A nanobody against a Desulfovibrionaceae response regulatory domain

A methionine in a loop of the target sits among several nanobody side chains, drawn from both CDR3 and the framework. The target is a response regulatory domain-containing protein from Desulfovibrionaceae. All structures and binding effects described here are computed, and none is measured.

Target sequence: MDILIVTSRPEHWAPVLPVMEGRGASVRQAGSLEQGMELVRQQAPALAVLDLGLEPEELRKAVIDILMVNAMIHTAAVSPMTAAEFHDKMEGLGMLMSLPVDFSVQDVEKMMTALEGLAG

Starting nanobody: QVQLQESGGGLVQAGGSLRLSCAASAALSRMLVMGWYRQAPGKERAAAAAAFRDGTTSAADSVKGRFTISRDNAKNTVYLQMNSLKPEDTAVYYCAARELDYDARPYWGQGTQVTVSS

The predicted pose of the binder on its target:
């Protein structure tokens, strides 16, 4: 299962990478949206996670750009918004979930479980 | 659960055309996106073209200008018009869809074979 993490703070992901890989993920990372889009075009991931501190309108555009490459890519974002606010602002994009800014291993495990459930 | 049924595959000479159809068991207005994916022998399944609910379309670089995707909401059907076919377009073509406002698993059809002879 190919997962792309687009993050400006890779050190926050380092502790969870072994957990994701232990559940069968192959994790790629990008440090910017431009790098992330290049990796998406090279090989569409099953999930793209956006952790770039984007404002809601910028986040919507980034998700739309990913879906324009391959509409079957699932997306998630790290967001300071509550779950209710996130659902409201990101409506209509089919996003898997949001993660809190200070996400835990448990948050990442929930994300992995949700993604695994979509594989059928 | 949404069911997708492909049709229109077959054998065609290089340079020829085919039109694939994908009938959905639910209204297309429920779909965020519907699209066509293909798997050539020994290859992974790859996106070919997609049509979004708002009318926006996308296509892989390898098929741009040759493949056109369209929707008929009255018939709950999505079409892939494939022109100027090449032997490298030989693959099983799958219809796929994702529903609007719900992050559900994608629905896939069973596939239809397209074979392009030289």
């Amino acid at each position: 299962m190919d997962i792309l993490i687009v993050t400006s703070r890779p050190e926050h992901w380092a502790p969870v990478l072994p957990v994701m890989e232990g559940r069968g993920a192959s994790v790629r990372q990008a440090g910017s949206l431009e790098q992330g889009m290049e990796l998406v075009r090279q090989q569409a991931p099953a999930l793209a996670v956006l952790d770039l501190g984007l404002e809601p309108e910028e986040l919507r555009k980034a998700v739309i750009d990913i879906l324009m490459v391959n509409a079957m890519i699932h997306t998630a974002a790290v967001s300071p918004m509550t779950a209710a606010e996130f659902h409201d602002k990101m409506e209509g994009l089919g996003m898997l979930m949001s993660l809190p800014v200070d996400f835990s291993v448990q948050d990442v495990e929930k994300m992995m479980t949700a993604l695994e459930g979509l594989a059928g | 659960q949404v069911q997708l049924q492909e049709s229109g595959g077959g054998l065609v000479q290089a340079g020829g055309s085919l039109r694939l159809s994908c009938a959905a068991s639910a209204a297309l207005s429920r779909m965020l996106v519907m699209g066509w994916y293909r798997q050539a022998p020994g290859k992974e399944r790859a996106a070919a073209a997609a049509a979004f609910r708002d009318g926006t379309t996308s296509a892989a670089d390898s098929v741009k200008g040759r493949f056109t995707i369209s929707r008929d909401n009255a018939k709950n059907t999505v079409y892939l018009q494939m022109n100027s076919l090449k032997p490298e377009d030989t693959a099983v073509y799958y219809c796929a869809a994702r529903e609007l406002d719900y992050d559900a698993r994608p629905y896939w059809g069973q596939g239809t074979q397209v074979t392009v002879s030289s």

Numbering runs sequentially along each chain and follows no antibody scheme. The methionine is target M72, and binder Y37, A96, R98, P106 and W108 surround it. Every substitution is made in the binder, and each candidate is compared with the baseline, the best design up to that point.

The first candidate is L32->Y + R98->H. In CDR1, L32 rests against target L93. In CDR3, R98 lies against target M72 and hydrogen bonds to H74 and the backbone of A71, I73 and G94. Predicted affinity decreases sharply, and no reliable binding mode emerges. Histidine probably lacks the reach to bridge these loops, although the tyrosine may also contribute.

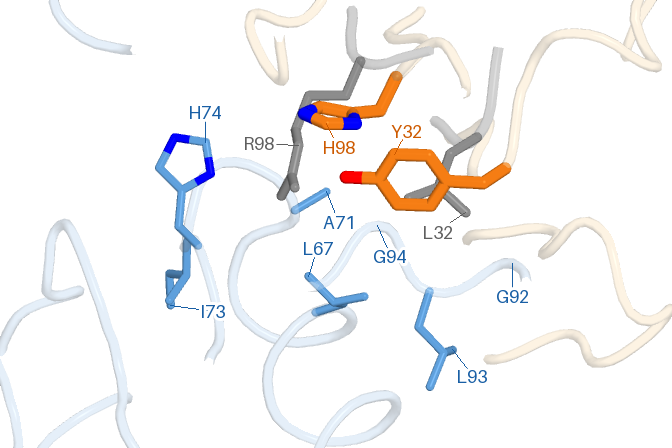
L32->Y + R98->H near target A71, I73, H74, L93 and G94, with old side chains gray, new ones orange and target residues blue. Dashes in these pictures mark polar contacts in a single prediction; only those that persist from model to model count as bonds in the text.

R98->V + D103->A changes the same arginine and a CDR3 aspartate that contacts target L96. The pair comes out far behind in the prediction, with no dependable placement. Valine has no side-chain hydrogen bond donors, a plausible cause that cannot be separated from the loss of the aspartate.

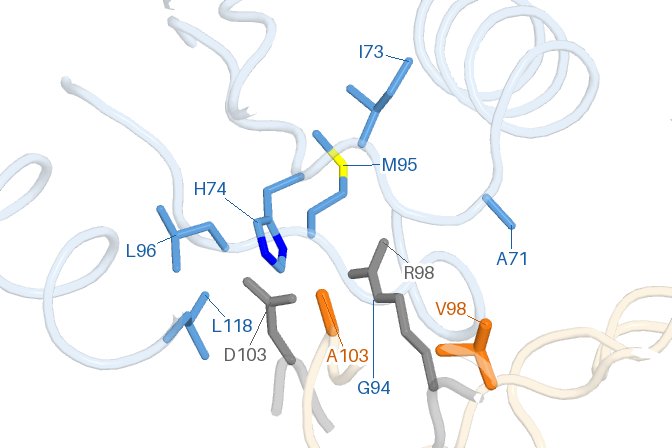
R98->V + D103->A with target A71, I73, H74, G94 and L96.

In CDR2, F52->Y + S58->K replaces a phenylalanine lying on target helix residues L67 and M68, and a serine that touches M68 and hydrogen bonds to its backbone. This candidate ranks much lower and cannot be positioned with confidence. An added hydroxyl or a long, charged side chain may fit this greasy surface poorly.

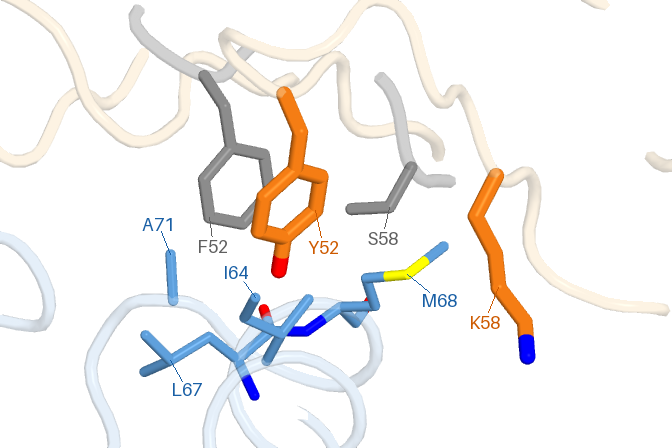
F52->Y + S58->K beside target I64, L67 and M68.

T56->L + D103->N alters a CDR2 threonine that grazes target M68 and the aspartate next to target L96. The combination is expected to enhance affinity and becomes the baseline. L56 only brushes target I64 and M68, while N103 forms a main-chain hydrogen bond with target M95. Removing a charge beside hydrophobic residues may let CDR3 settle closer, but neither substitution is tested alone.

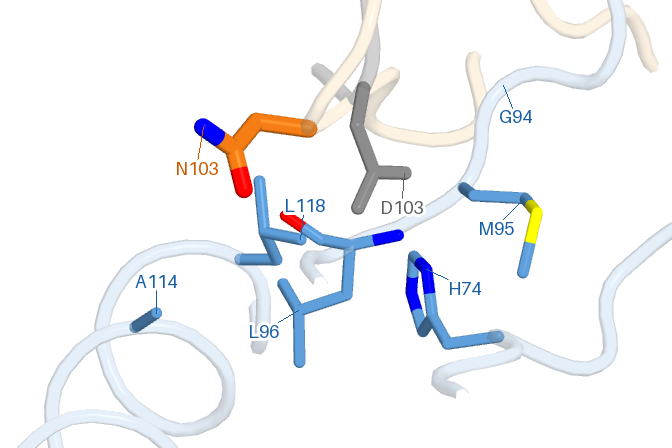
D103->N near target G94, M95 and L96.

F52->M + P106->S replaces the ring on target L67 and M68 and a CDR3 proline that contacts target M72. Predicted affinity falls steeply. M52 keeps both helix contacts and adds I64, but S106 scarcely reaches M72, and binder R98 loses its packing there too. Weaker enclosure of M72 may outweigh the contacts gained elsewhere.

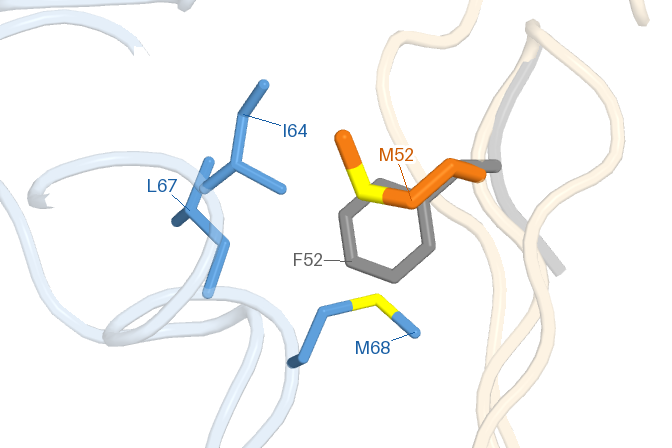
F52->M against target I64, L67 and M68.

F52->M + E99->T combines the same methionine with a change to a CDR3 glutamate that skims target G94. It ranks lower. M52 contacts target I64 and M68 but not L67, T99 has no lasting contact, and binder L100 loses a main-chain hydrogen bond to target G94. Both M52 candidates trail, which suggests that a flat ring suits this helix better than a flexible chain.

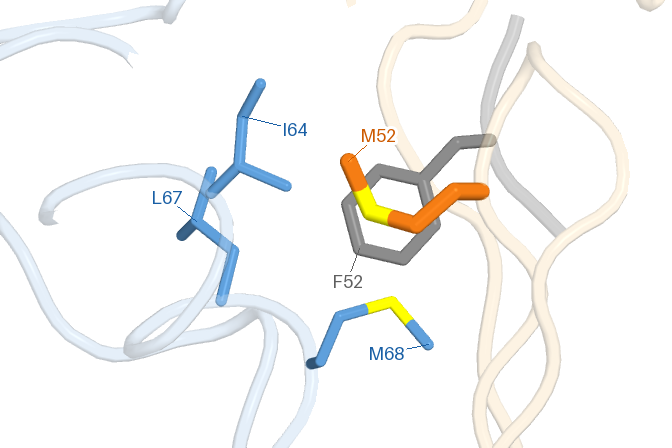
F52->M with target I64, L67 and M68.

R98->F + L100->N replaces the loop-bridging arginine and a CDR3 leucine that lies on target G92 and bonds to G94 through its backbone. The result is far inferior by the score, and its binding mode is uncertain. Phenylalanine supplies bulk but none of arginine's hydrogen bonds, which may explain the loss.

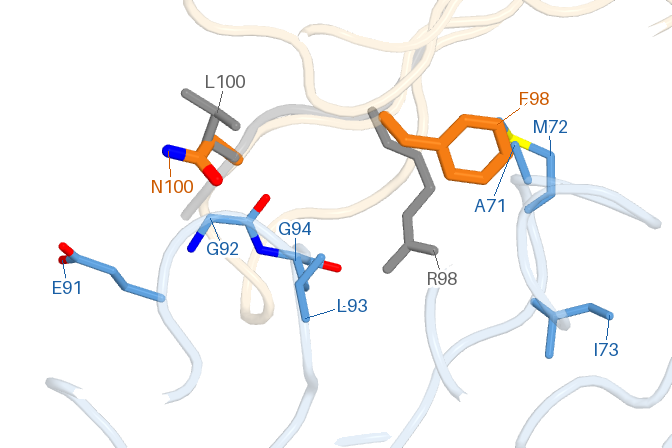
R98->F + L100->N, laid onto the earlier design's pose, near target A71, M72, I73, G92 and G94.

A97->L + R105->F changes CDR3 residues that lightly touch the target, A97 at M72 and R105 at L118 and G120. The pair is expected to reduce affinity greatly, and no convincing pose results. Such faint original contacts do not explain a loss of this size.

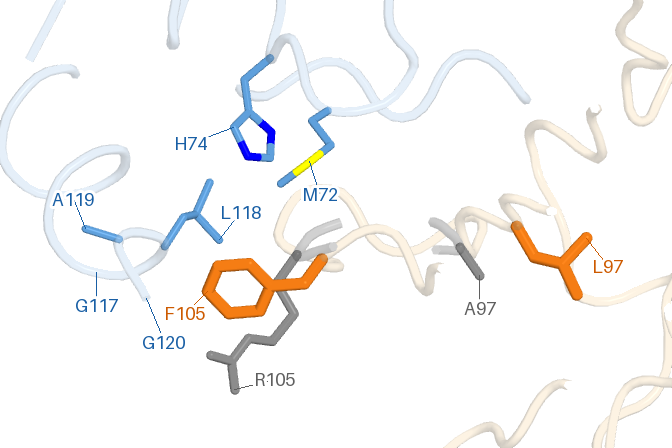
A97->L + R105->F with target M72, H74, L118 and G120.

E99->F + Y102->E alters the glutamate near target G94 and a CDR3 tyrosine. In the baseline, Y102 nestles against target F86, H87, M90, E91 and M95 and hydrogen bonds to the backbone of all but M95. Predicted affinity drops substantially. Neither new residue holds a contact, and the main-chain bonds from binder L100 and N103 disappear. The tyrosine probably anchors this stretch of CDR3.

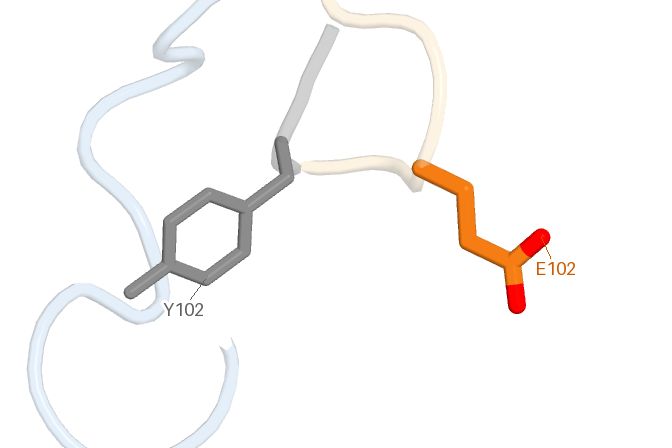
Y102->E, with the old binder laid onto the new pose and no target residue close enough to draw.

F52->R + A104->G replaces the phenylalanine on the target helix and a CDR3 alanine that grazes target H74, G94 and L118. It comes out well behind in the prediction. R52 contacts target I64 and M68 but leaves L67, G104 only skims G94, and binder L100 and N103 lose their main-chain bonds. Charge on a hydrophobic patch or a looser CDR3 could be responsible.

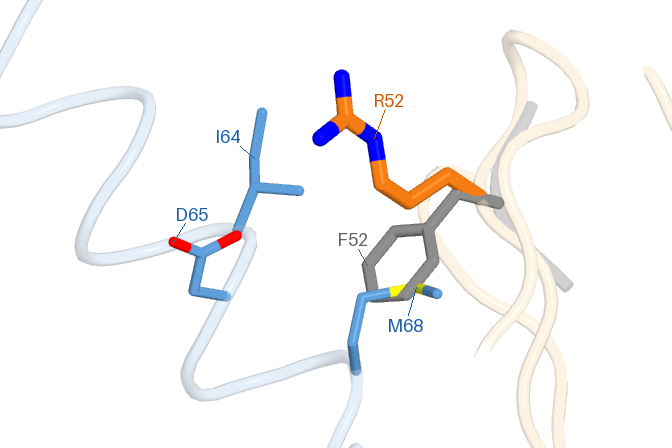
F52->R near target I64, D65 and M68, with the old binder laid onto the new pose.

R98->F + N103->L changes the arginine beside target M72 and the asparagine whose backbone bonds to target M95. This candidate ranks far lower and lacks a trustworthy pose. The same result follows R98 replacement with every partner substitution tried, pointing to the arginine as the likely cause.

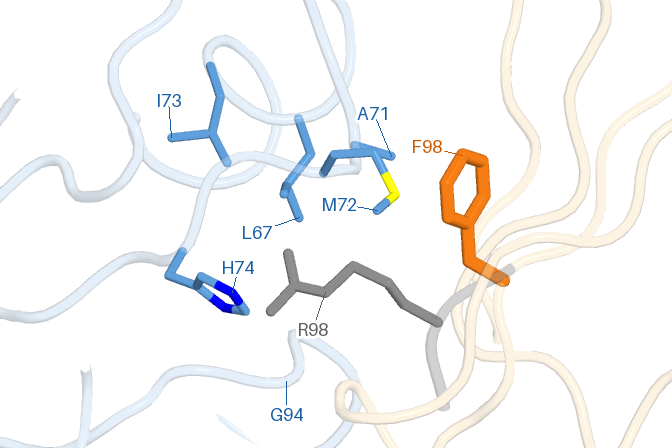
R98->F with target A71, M72, I73, H74 and G94.

A97->L + Y102->S alters the alanine at the edge of target M72 and the tyrosine held against target F86, H87, M90, E91 and M95. Predicted affinity decreases. L97 makes no persistent contact, S102 merely brushes target G94 and M95, and hydrogen bonds from binder S58, L100 and N103 are lost. Serine retains a hydroxyl but presumably needs the ring's length and surface to use it.

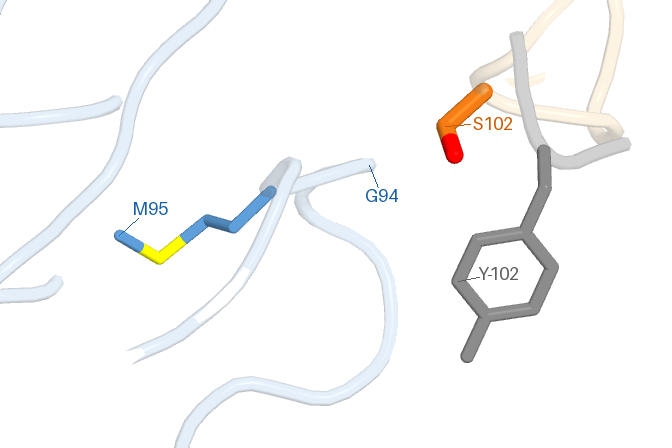
Y102->S beside target G94 and M95, with the old binder laid onto the new pose.

L100->G + A104->N replaces the leucine on target G92 and the alanine near target H74, G94 and L118. The pair comes out ahead in the prediction and becomes the baseline. G100 forms main-chain hydrogen bonds with target G92 and G94, and N104 bonds to the G94 backbone. Binder N103 gains contact with target L96, while R105 lies against target L118 and bonds to its backbone. Glycine's flexibility and asparagine's amide both plausibly suit the exposed backbone of this loop, though their shares are unresolved.

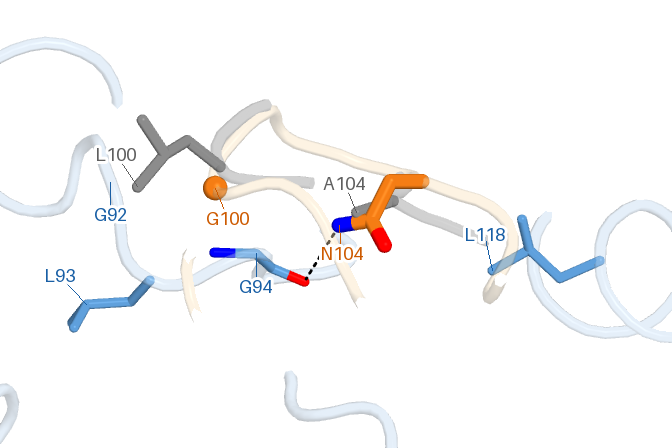
L100->G + A104->N along target G92, L93, G94 and L118.

L32->N + G100->L changes the leucine on target L93 and the glycine bonded to target G92 and G94. It is expected to reduce affinity severely, and the model finds no secure placement. Lost hydrophobic contact at L93 and renewed bulk near G92 are both possible causes.

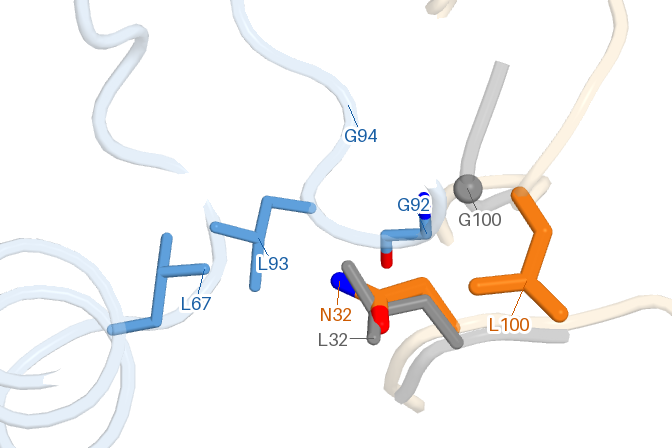
L32->N + G100->L near target L67, G92, L93 and G94.

D54->T + G100->L pairs a change to the same glycine with one to a CDR2 aspartate that has no regular target contact. Predicted affinity decreases markedly. T54 also stays clear of the target, while L100 touches target G92 but makes neither main-chain bond. Leucine probably hinders the close approach that glycine allows in this baseline.

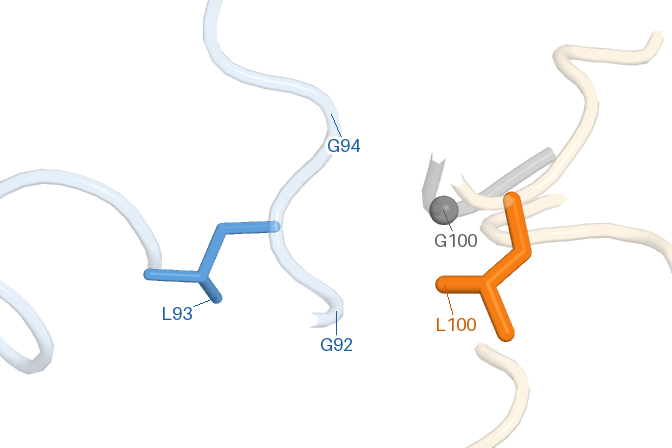
G100->L against target G92, L93 and G94.

M31->P + S58->N alters a CDR1 methionine with no stable target contact and the serine bonded to the backbone of target M68. The candidate is much inferior by the score. P31 remains out of contact, N58 touches M68 without the hydrogen bond, and binder Y102 loses its bonds to target H87 and E91. A reshaped CDR1 or the longer side chain at 58 may shift the whole binder.

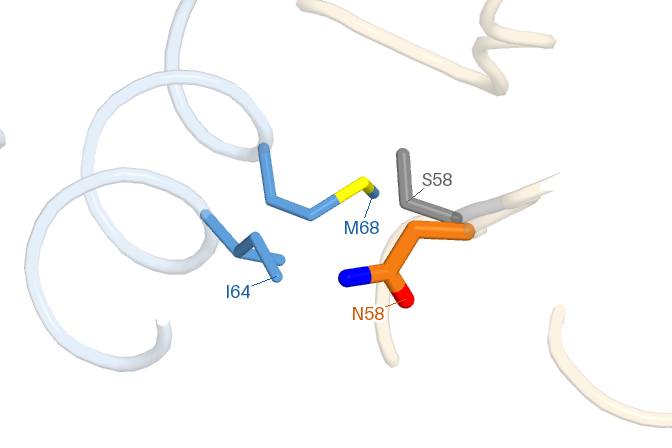
S58->N near target I64 and M68, with the old binder laid onto the new pose.

G100->P + N103->W replaces the glycine bonded to target G92 and G94 and the asparagine beside target M95 and L96. Predicted affinity is essentially unchanged, and the baseline is retained. P100 keeps the G94 bond but only packs against G92. W103 keeps the M95 bond, adds one to the L96 backbone and contacts target L96 and A114. Its larger surface may offset the bond lost at 100.

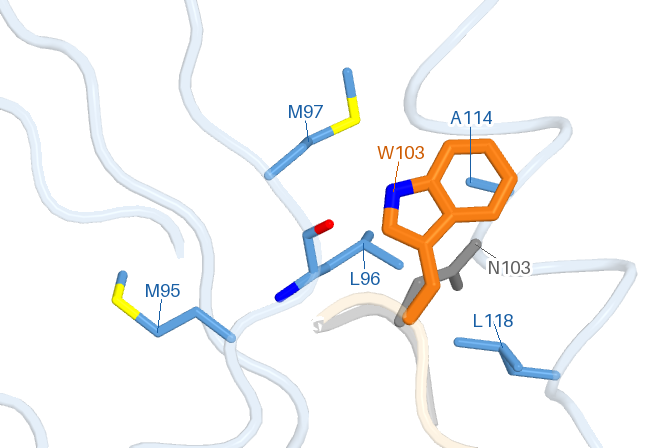
N103->W with target M95, L96, A114 and L118.

M31->P + P106->S changes the noncontacting methionine and the proline now resting on target M72 and H74. It ranks far lower. P31 again makes no steady contact, and S106 only grazes M72 and H74. Despite some gains elsewhere, binder L32 leaves target L93, F52 leaves M68, and G100 loses its G92 bond. Each substitution also appears in another trailing candidate, so either could be the cause.

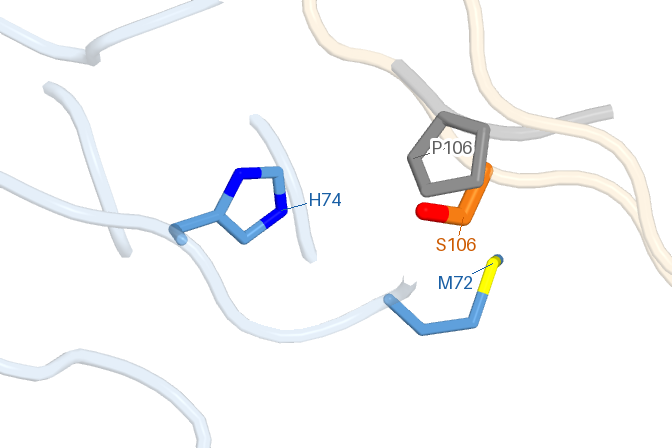
P106->S beside target M72 and H74.

V33->I + Y102->P alters a CDR1 valine on target A71 and the tyrosine against target F86, H87, M90, E91 and M95. The prediction puts it far behind. I33 adds contact with target L67, but P102 holds none, and binder Y37, A96 and R98 all lose their packing on target M72. Removing the tyrosine anchor probably disturbs the wider interface, possibly compounded by the larger isoleucine.

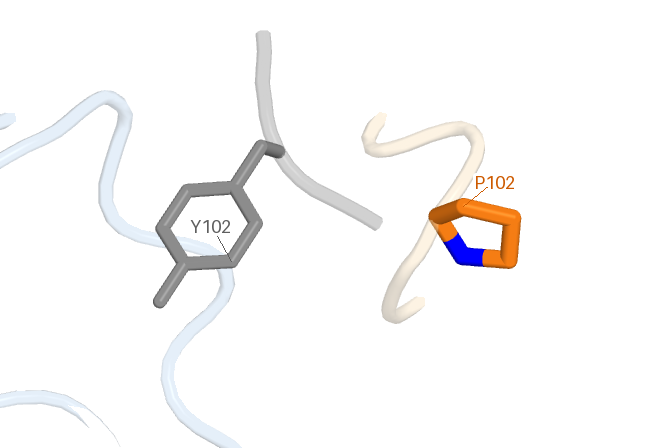
Y102->P, with the old binder laid onto the new pose and no target residue near enough to draw.

The best design overall carries T56->L + L100->G + D103->N + A104->N. It ranks far higher than the starting nanobody, and its interface is predicted with confidence.

Final nanobody: QVQLQESGGGLVQAGGSLRLSCAASAALSRMLVMGWYRQAPGKERAAAAAAFRDGLTSAADSVKGRFTISRDNAKNTVYLQMNSLKPEDTAVYYCAAREGDYNNRPYWGQGTQVTVSS

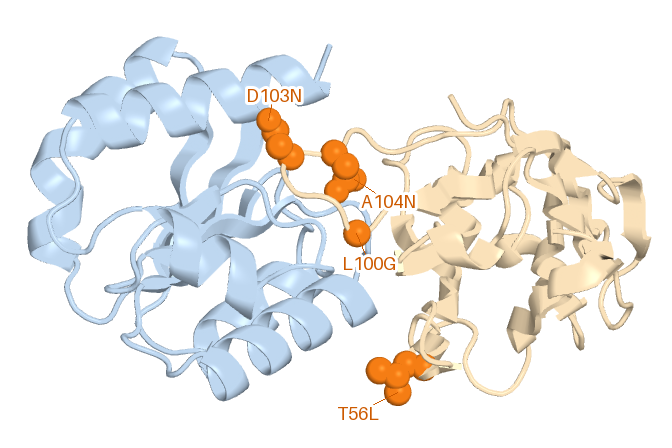
The final complex, with the target pale blue, the binder pale orange and side chains that differ from the start as orange spheres.

The predictions favor a binder that encloses target M72 and hydrogen bonds to the exposed backbone nearby. Binder Y37, A96, P106 and W108 form the enclosure with R98, whose long, donor-rich side chain links target A71, I73, H74 and G94. A tyrosine at binder 102 provides both ring and hydroxyl for the pocket around target F86, H87, M90, E91 and M95. Along target G92 to L96, the favored CDR3 has glycine at 100 and neutral amides at 103 and 104, with proline at 100 and tryptophan at 103 tolerated as a pair. Binder F52 and the small, polar S58 suit the target helix at L67 and M68, while L32 covers target L93 and R105 bonds to the backbone of target G117 and L118.

The predictions disfavor replacing R98, Y102 or F52, placing serine at 106 or proline at 31, enlarging A97 or S58, and restoring leucine at 100 once N104 is present. Because all substitutions come in pairs, these preferences are inferences, and they are strongest where one position gives the same result with different partners.